Substitutions in a minibinder against a Methylobacteriaceae DNA-binding domain

The target was Replication region DNA-binding N-term, from Methylobacteriaceae.

Target sequence: MTPRDMVVLAGRALTGGEDWAKPLARALGAYHPDGPRDSIDPRSVSRWRTGAMEVLPWAAAALPQILREHAERLDEEIARLEERADVMTEAAIEIERELDELPEPPGPRP

Starting binder: DNSPYIKAVEKFEKEQAPGIAEYKEVMKEFLASKSGRKKLYLALQLLVLVRKFMRAARKLMYKLIKIAEAQA

Computed backbone of the complex, before any changes:
Amino acid sequence: MTPRDMVVLAGRALTGGEDWAKPLARALGAYHPDGPRDSIDPRSVSRWRTGAMEVLPWAAAALPQILREHAERLDEEIARLEERADVMTEAAIEIERELDELPEPPGPRP
Amino acid sequence: DNSPYIKAVEKFEKEQAPGIAEYKEVMKEFLASKSGRKKLYLALQLLVLVRKFMRAARKLMYKLIKIAEAQA
């Protein structure tokens, strides 16, 4: 697997699609050797993608941690959604139990 | 010994013991019940218990990863 292949793999994994140059450039900014920044130039990422420029060694080295950090953020969001689902599920159980304690109302007329 | 990995796993197991015990009790009741309505309520309770355990397990996995990263 070439460094270009690693960049393409990381970009597709990060976004789930083909429009990943800007998101990957933003993610790489935190790892810049001259200090963190909001993004690197996304045109550099596009040139890596096409093979017009060689992938910088520091950028390739950062890709595994970028991916792990983003996956962890997704797992945190999944956890928040599951907590909401737990609340809904527990409320449904409680309401069902309370309905079982009520007298049965008259049915709708035919 | 004093491995930070072992300590993290032991803490997790201690914290999860009540939930595991509850899961076992609810599962036993689910399997024993002859009522479809009661089975539904118990299955929903089991689903919540499973989701809670999985969140805790994921948290432990990320803790172990961070320990490993610090030692790499």

All structures and binding effects described here came from computation, and none was measured.

The first mutant carried R55W in the binder's second helix. The starting design had no reliable placement on the target, so Arg55 had no known partners. The mutant was predicted to bind worse. It could not be placed reliably either, leaving no contacts to explain the decline.

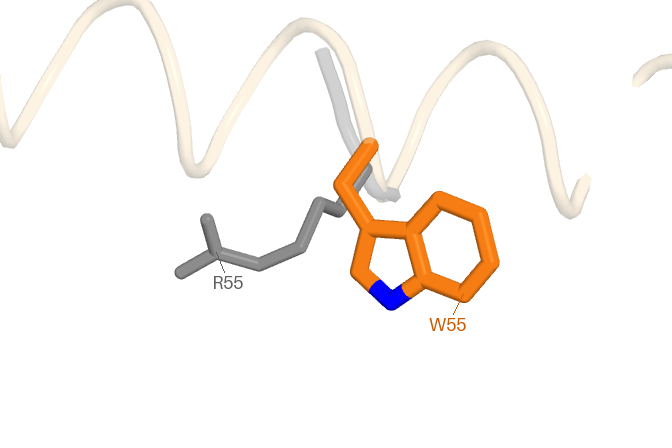
R55W, with the old binder laid onto the new pose, the old side chain gray and the new one orange; target residues, blue in the close-ups, are too distant to appear here. These views use one predicted model apiece and draw its polar contacts as dashes; the text goes by what most predictions agree on, which may be fewer bonds.

A8E/Y41R changed one residue in each of the starting binder's first two helices, neither with established contacts. Predicted affinity improved, and this mutant became the running best. Glu8 made no lasting contact, while Arg41 packed against the target's Ile93, though close to the like-charged Arg97. Arg41 was the more direct candidate for the gain, but the substitutions were not tested separately.

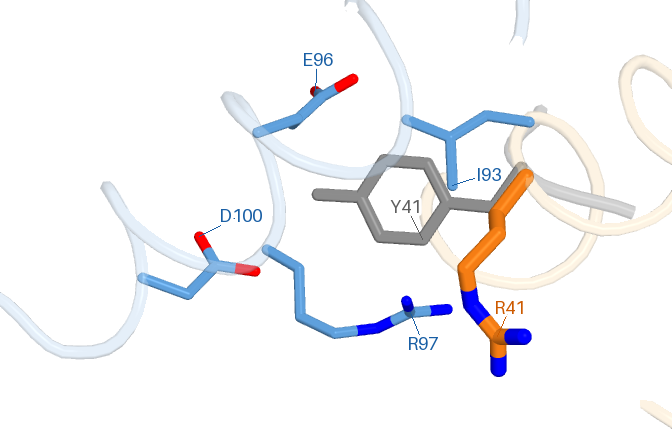
Y41R beside target residues Ile93, Glu96, Arg97 and Asp100.

V48A/R55Q altered the middle of the second helix. Val48 had rested against the target's Asp86, Thr89 and Glu90, while Arg55 lay along Ala79, Glu82 and Glu83 and formed salt bridges with Glu82 and Asp86. Modelled binding worsened sharply, and the binder lost its defined position. Less nonpolar bulk and the loss of a positive charge facing acidic residues could both have contributed.

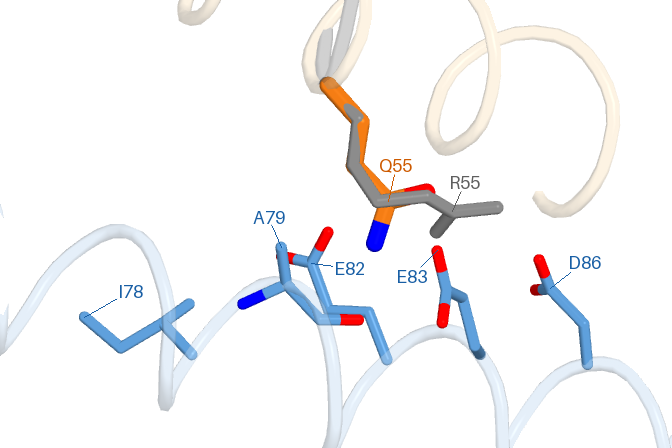
R55Q, laid onto the earlier design's pose, with target residues Ile78, Ala79, Glu82, Glu83 and Asp86.

L44M replaced a binder leucine that packed against the target's Thr89 and Ile93. The predicted result was a loss of binding, with no dependable placement. Methionine is also hydrophobic, but its flexible, unbranched chain may have fitted this patch less snugly.

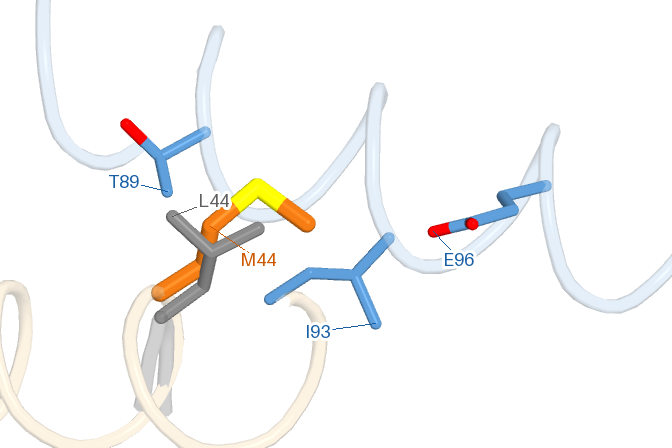
L44M near target residues Thr89, Ile93 and Glu96.

R51N/Y62R changed two hydrogen-bonding residues. The binder's Arg51 had packed against the target's Glu82 and Ala85, paired with Asp86, and hydrogen-bonded to Thr89 and the Ala85 backbone. Its Tyr62 had lain against Glu72 and Asp75, hydrogen-bonding to the latter. The modelled interface was far less stable, and the pose became uncertain. Asparagine was probably too short to reproduce the arginine's network, although losing the aromatic ring may have mattered too.

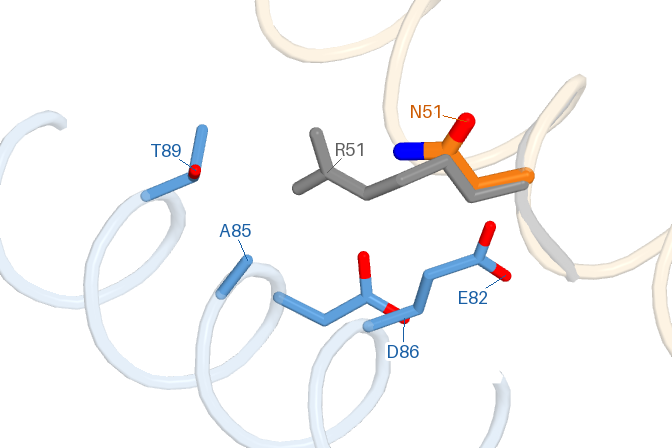
R51N, laid onto the earlier design's pose, with target residues Glu82, Ala85, Asp86 and Thr89.

K7E/R37K involved the binder's Lys7, which had no persistent target contact in the first helix, and Arg37, which formed a salt bridge with the target's Asp100. This mutant was predicted to bind better and became the running best, retaining A8E/Y41R. Glu7 also stayed off the target, and Lys37 kept the bridge. These similar contacts did not explain the gain or show which substitution produced it.

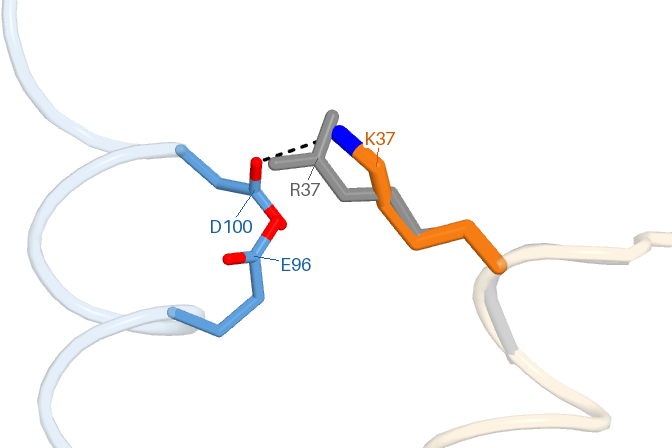
R37K with target residues Glu96 and Asp100.

Q45R/R51Y changed the binder's Gln45, which only grazed the target's Ile93 and Arg97, and Arg51, with its bonds to Ala85, Asp86 and Thr89. Computed affinity fell far below the running best, and no clear binding arrangement emerged. Tyrosine could not supply the salt bridge, and Arg45 may have been repelled by the target's Arg97.

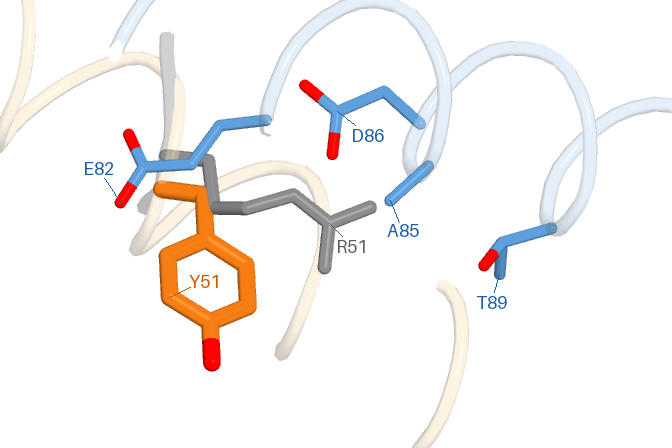
R51Y with target residues Glu82, Ala85, Asp86 and Thr89.

Q45D/Y62H replaced the same peripheral glutamine and the binder tyrosine that lay against the target's Glu72 and Asp75. Predicted binding worsened greatly, leaving the placement unresolved. Histidine's smaller ring might have covered less surface or missed Asp75, while aspartate added negative charge near a largely acidic helix. Their effects could not be separated.

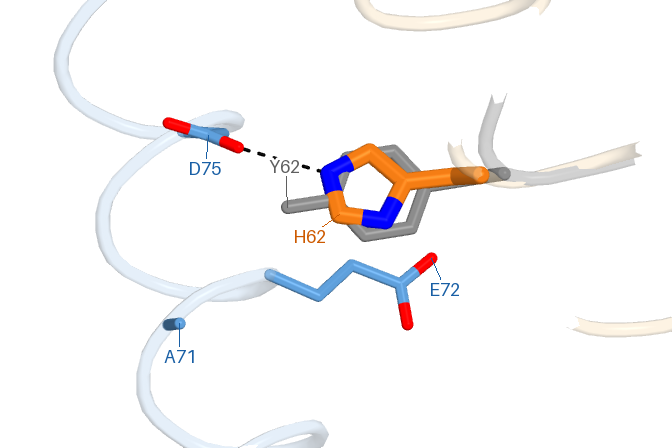
Y62H with target residues Ala71, Glu72 and Asp75.

R41H exchanged the binder arginine that now packed against both Ile93 and Arg97 of the target, despite sharing the latter's charge. The expected result was a large loss of binding, and the pose was no longer well defined. This single substitution suggested that arginine's long reach over Ile93 was worth more than any relief from repulsion.

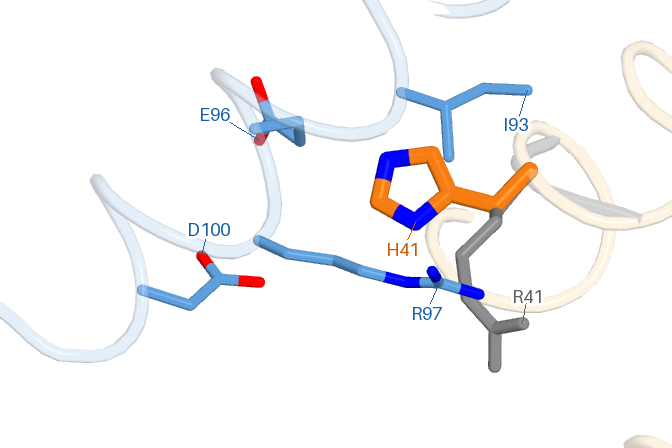
R41H, laid onto the earlier design's pose, with target residues Ile93, Glu96, Arg97 and Asp100.

R55Y/Y62H removed the binder arginine that bridged the target's Glu82 and Asp86, along with the tyrosine bonded to Asp75. The interface was predicted to be much less stable, with no settled orientation. Tyr55 offered no positive charge to the acidic cluster, but His62 had also appeared in a much poorer mutant, so the cause remained ambiguous.

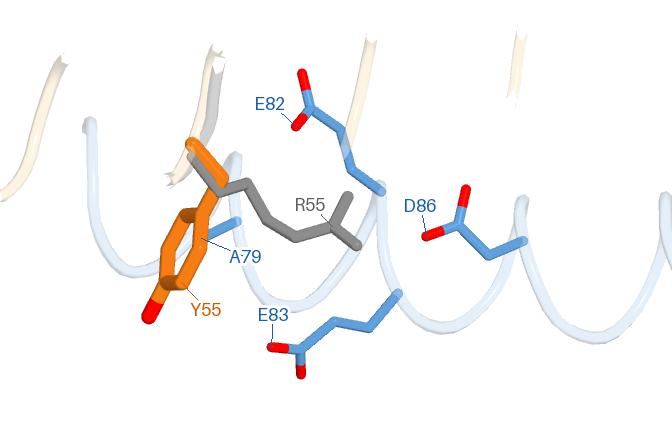
R55Y, laid onto the earlier design's pose, with target residues Ala79, Glu82, Glu83 and Asp86.

Y62W changed only the binder tyrosine that packed against the target's Glu72 and Asp75 and hydrogen-bonded to Asp75. The mutant was predicted to bind far better and became the running best. Trp62 kept a hydrogen bond to Asp75 and packed against Arg68, Ala71 and Glu72, while the binder's Glu69 gained packing against Arg68. The larger indole ring probably covered more of the helix while still offering a donor to the aspartate, a combination that histidine and arginine may have matched less well.

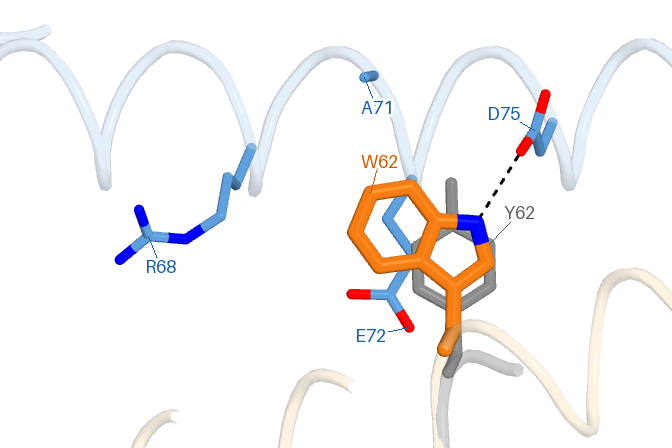
Y62W with target residues Arg68, Ala71, Glu72 and Asp75.

R58Q/E69I changed two charged binder residues. Arg58 had packed against the target's Asp75 and formed a salt bridge with Glu82, while Glu69 both packed and paired with Arg68. Predicted affinity declined steeply from the running best. Gln58 only brushed Asp75, and Ile69 still lay against Arg68 but could not pair with it. Elsewhere, the binder's Lys37 gained packing against Asp100 and its Arg51 lost packing against Asp86. The missing salt bridges were the likeliest cause.

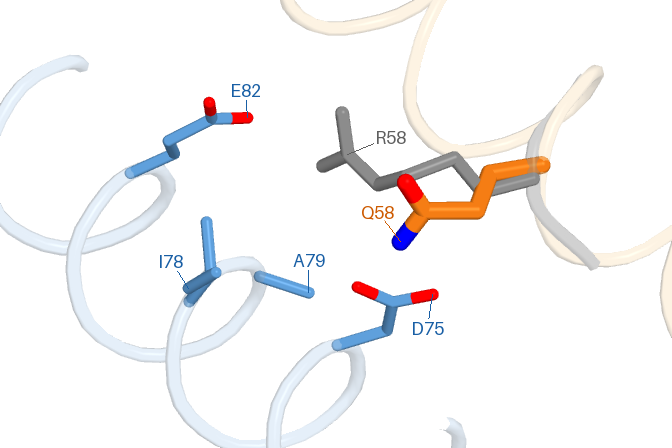
R58Q with target residues Asp75, Ile78, Ala79 and Glu82.

E69K reversed the charge of the binder residue paired with the target's Arg68. Computed binding worsened markedly. Lys69 sat close to Arg68, probably turning attraction into repulsion, and new packing between the binder's Arg41 and the target's Arg97 did not compensate. Alongside the isoleucine mutant, this suggested that position 69 needed a negative charge.

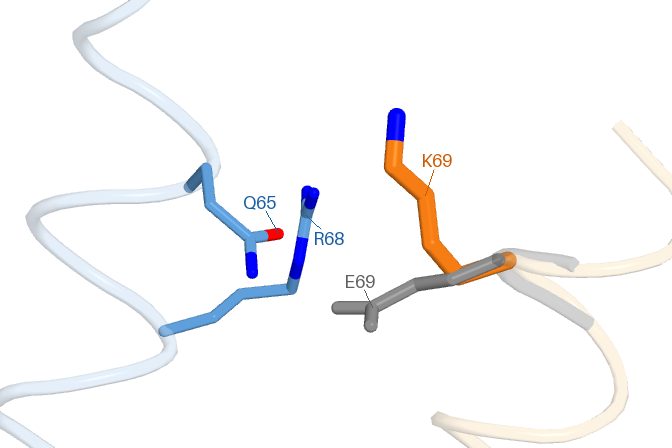
E69K with target residues Gln65 and Arg68.

L44Y/K52P replaced the binder's Leu44, seated on the target's Thr89 and Ile93, and Lys52, which formed a salt bridge with Glu90. A large loss of binding was predicted, and the binder could not be positioned with confidence. Proline removed the charge and probably disturbed the helix, while tyrosine may have been too bulky for the leucine's site.

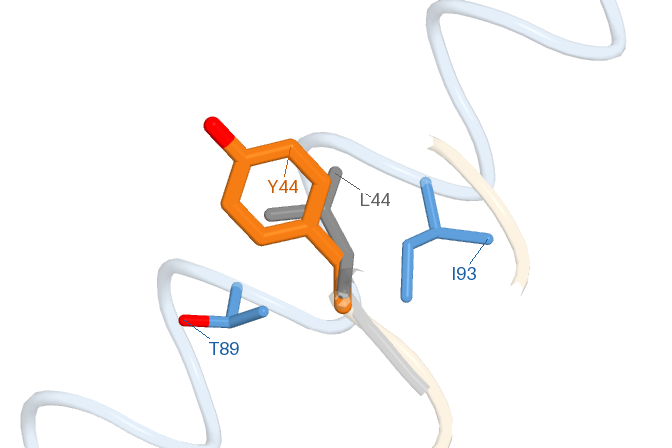
L44Y with target residues Thr89 and Ile93.

K52E/R55K changed the binder's partners for the target's Glu90 and for Glu82 and Asp86, respectively. The modelled interface became far less stable and had no trustworthy pose. Glu52 would have faced a like charge. Lys55 stayed positive but lacked arginine's broad guanidinium group, which can engage two carboxylates at once. Whether lysine alone would have been tolerated remained unknown.

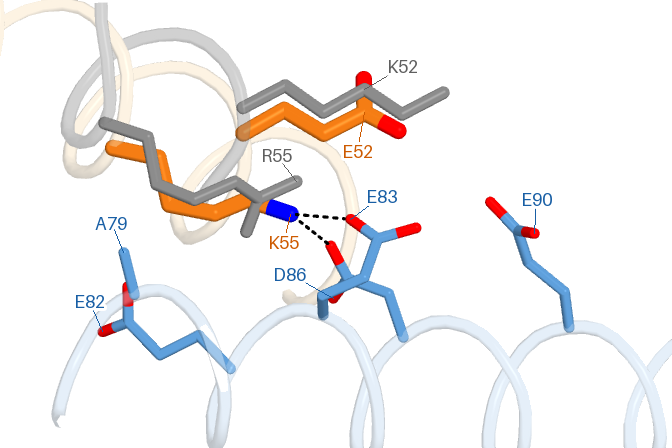
K52E/R55K with target residues Ala79, Glu82, Glu83, Asp86 and Glu90.

K52R exchanged the binder lysine paired with the target's Glu90 for another basic residue. The mutant was predicted to bind about as well as the running best, which kept its lysine. Arg52 preserved the salt bridge, suggesting that charge mattered more here than the shape of the group carrying it.

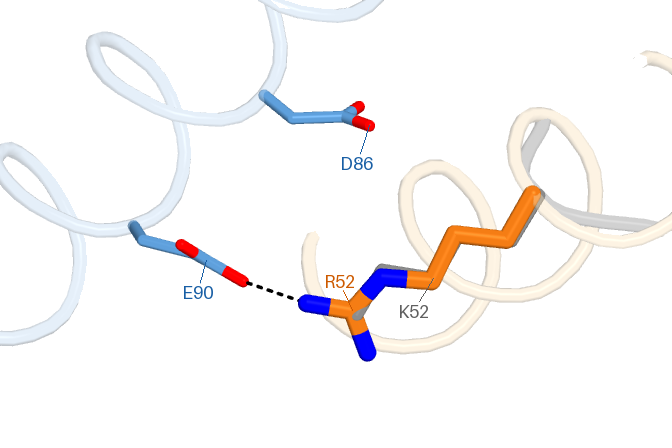
K52R with target residues Asp86 and Glu90.

I65M replaced a binder isoleucine that made only glancing contact with the target's Arg68. Predicted affinity dropped far below the running best. Met65 had no sustained target contact, and packing was lost between the binder's Glu69 and Arg68 and between its Arg51 and Asp86. Isoleucine may have supported the surrounding geometry, since its own slight contact hardly explained so large an effect.

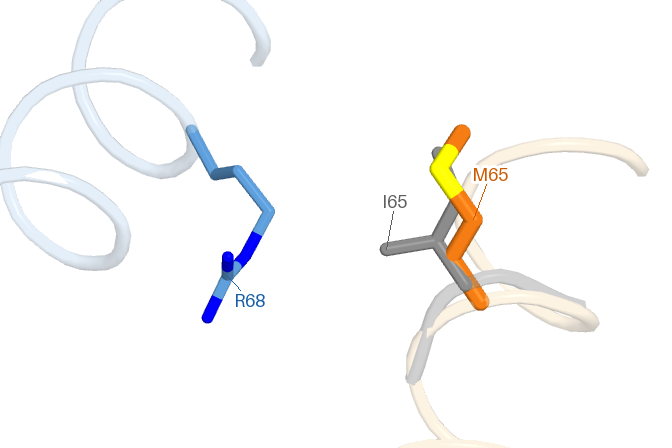
I65M with target residue Arg68.

R41K/R58I changed the binder's Arg41, which packed against the target's Ile93, and Arg58, which lay against Asp75 and paired with Glu82. Modelled binding worsened greatly. Lys41 only skimmed Ile93, Ile58 kept the Asp75 packing without the salt bridge, and the binder's Arg51 lost its packing against Asp86. Either substitution could have been responsible, as both positions had lost interactions in earlier, poorer mutants.

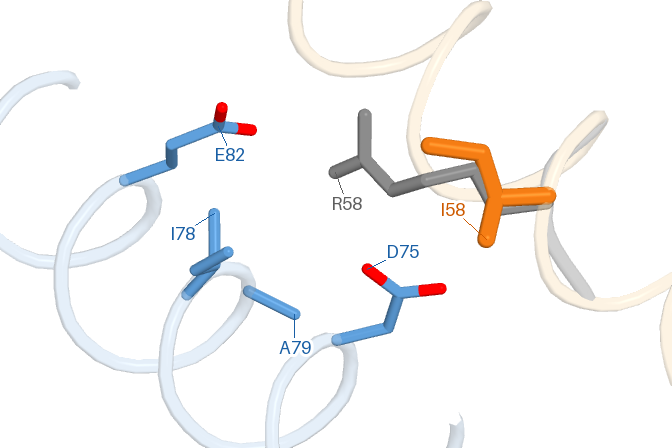
R58I with target residues Asp75, Ile78, Ala79 and Glu82.

The best design overall was the Y62W mutant, carrying K7E/A8E/R37K/Y41R/Y62W relative to the start. It was predicted to bind far better than the starting design, with a confidently modelled interface.

Final binder: DNSPYIEEVEKFEKEQAPGIAEYKEVMKEFLASKSGKKKLRLALQLLVLVRKFMRAARKLMWKLIKIAEAQA

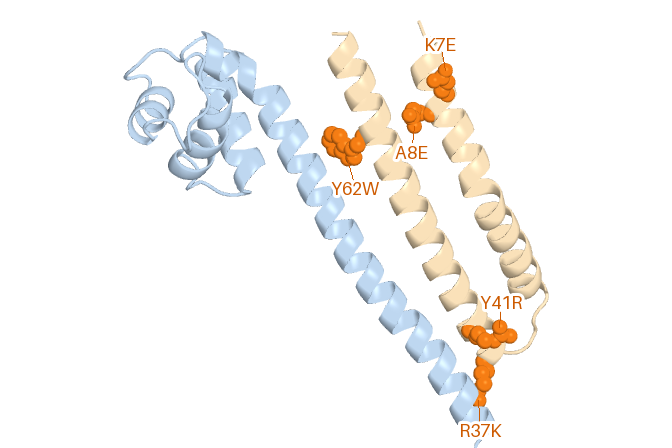
The whole final complex, with the target pale blue, the binder pale orange and the side chains that differ from the start as orange spheres.

The predictions favored a binder helix that laid positive side chains along the target's acidic helical face. At its center, the binder's Arg51 engaged Ala85, Asp86 and Thr89, Arg55 bridged Glu82 and Asp86, and Arg58 paired with Glu82. Arginine was favored at all three, although the evidence came largely from double substitutions. Binder position 52 accepted lysine or arginine opposite Glu90. In the best design, Lys37 also paired with the target's Glu96 and Asp100, and Lys66 with Glu72.

For packing, the predictions favored the binder's Arg41 over Ile93, Leu44 on Thr89 and Ile93, and Val48 against Asp86, Thr89 and Glu90. The clearest single gain came from tryptophan at 62, covering the target's Arg68, Ala71 and Glu72 while bonding to Asp75. Nearby, the binder did best with isoleucine at 65 and glutamate at 69, facing Arg68. The modelled results argued against neutralizing the central arginines, placing like charges at 52 or 69, putting proline in the binding helix, or treating methionine as interchangeable with the branched residues at 44 and 65.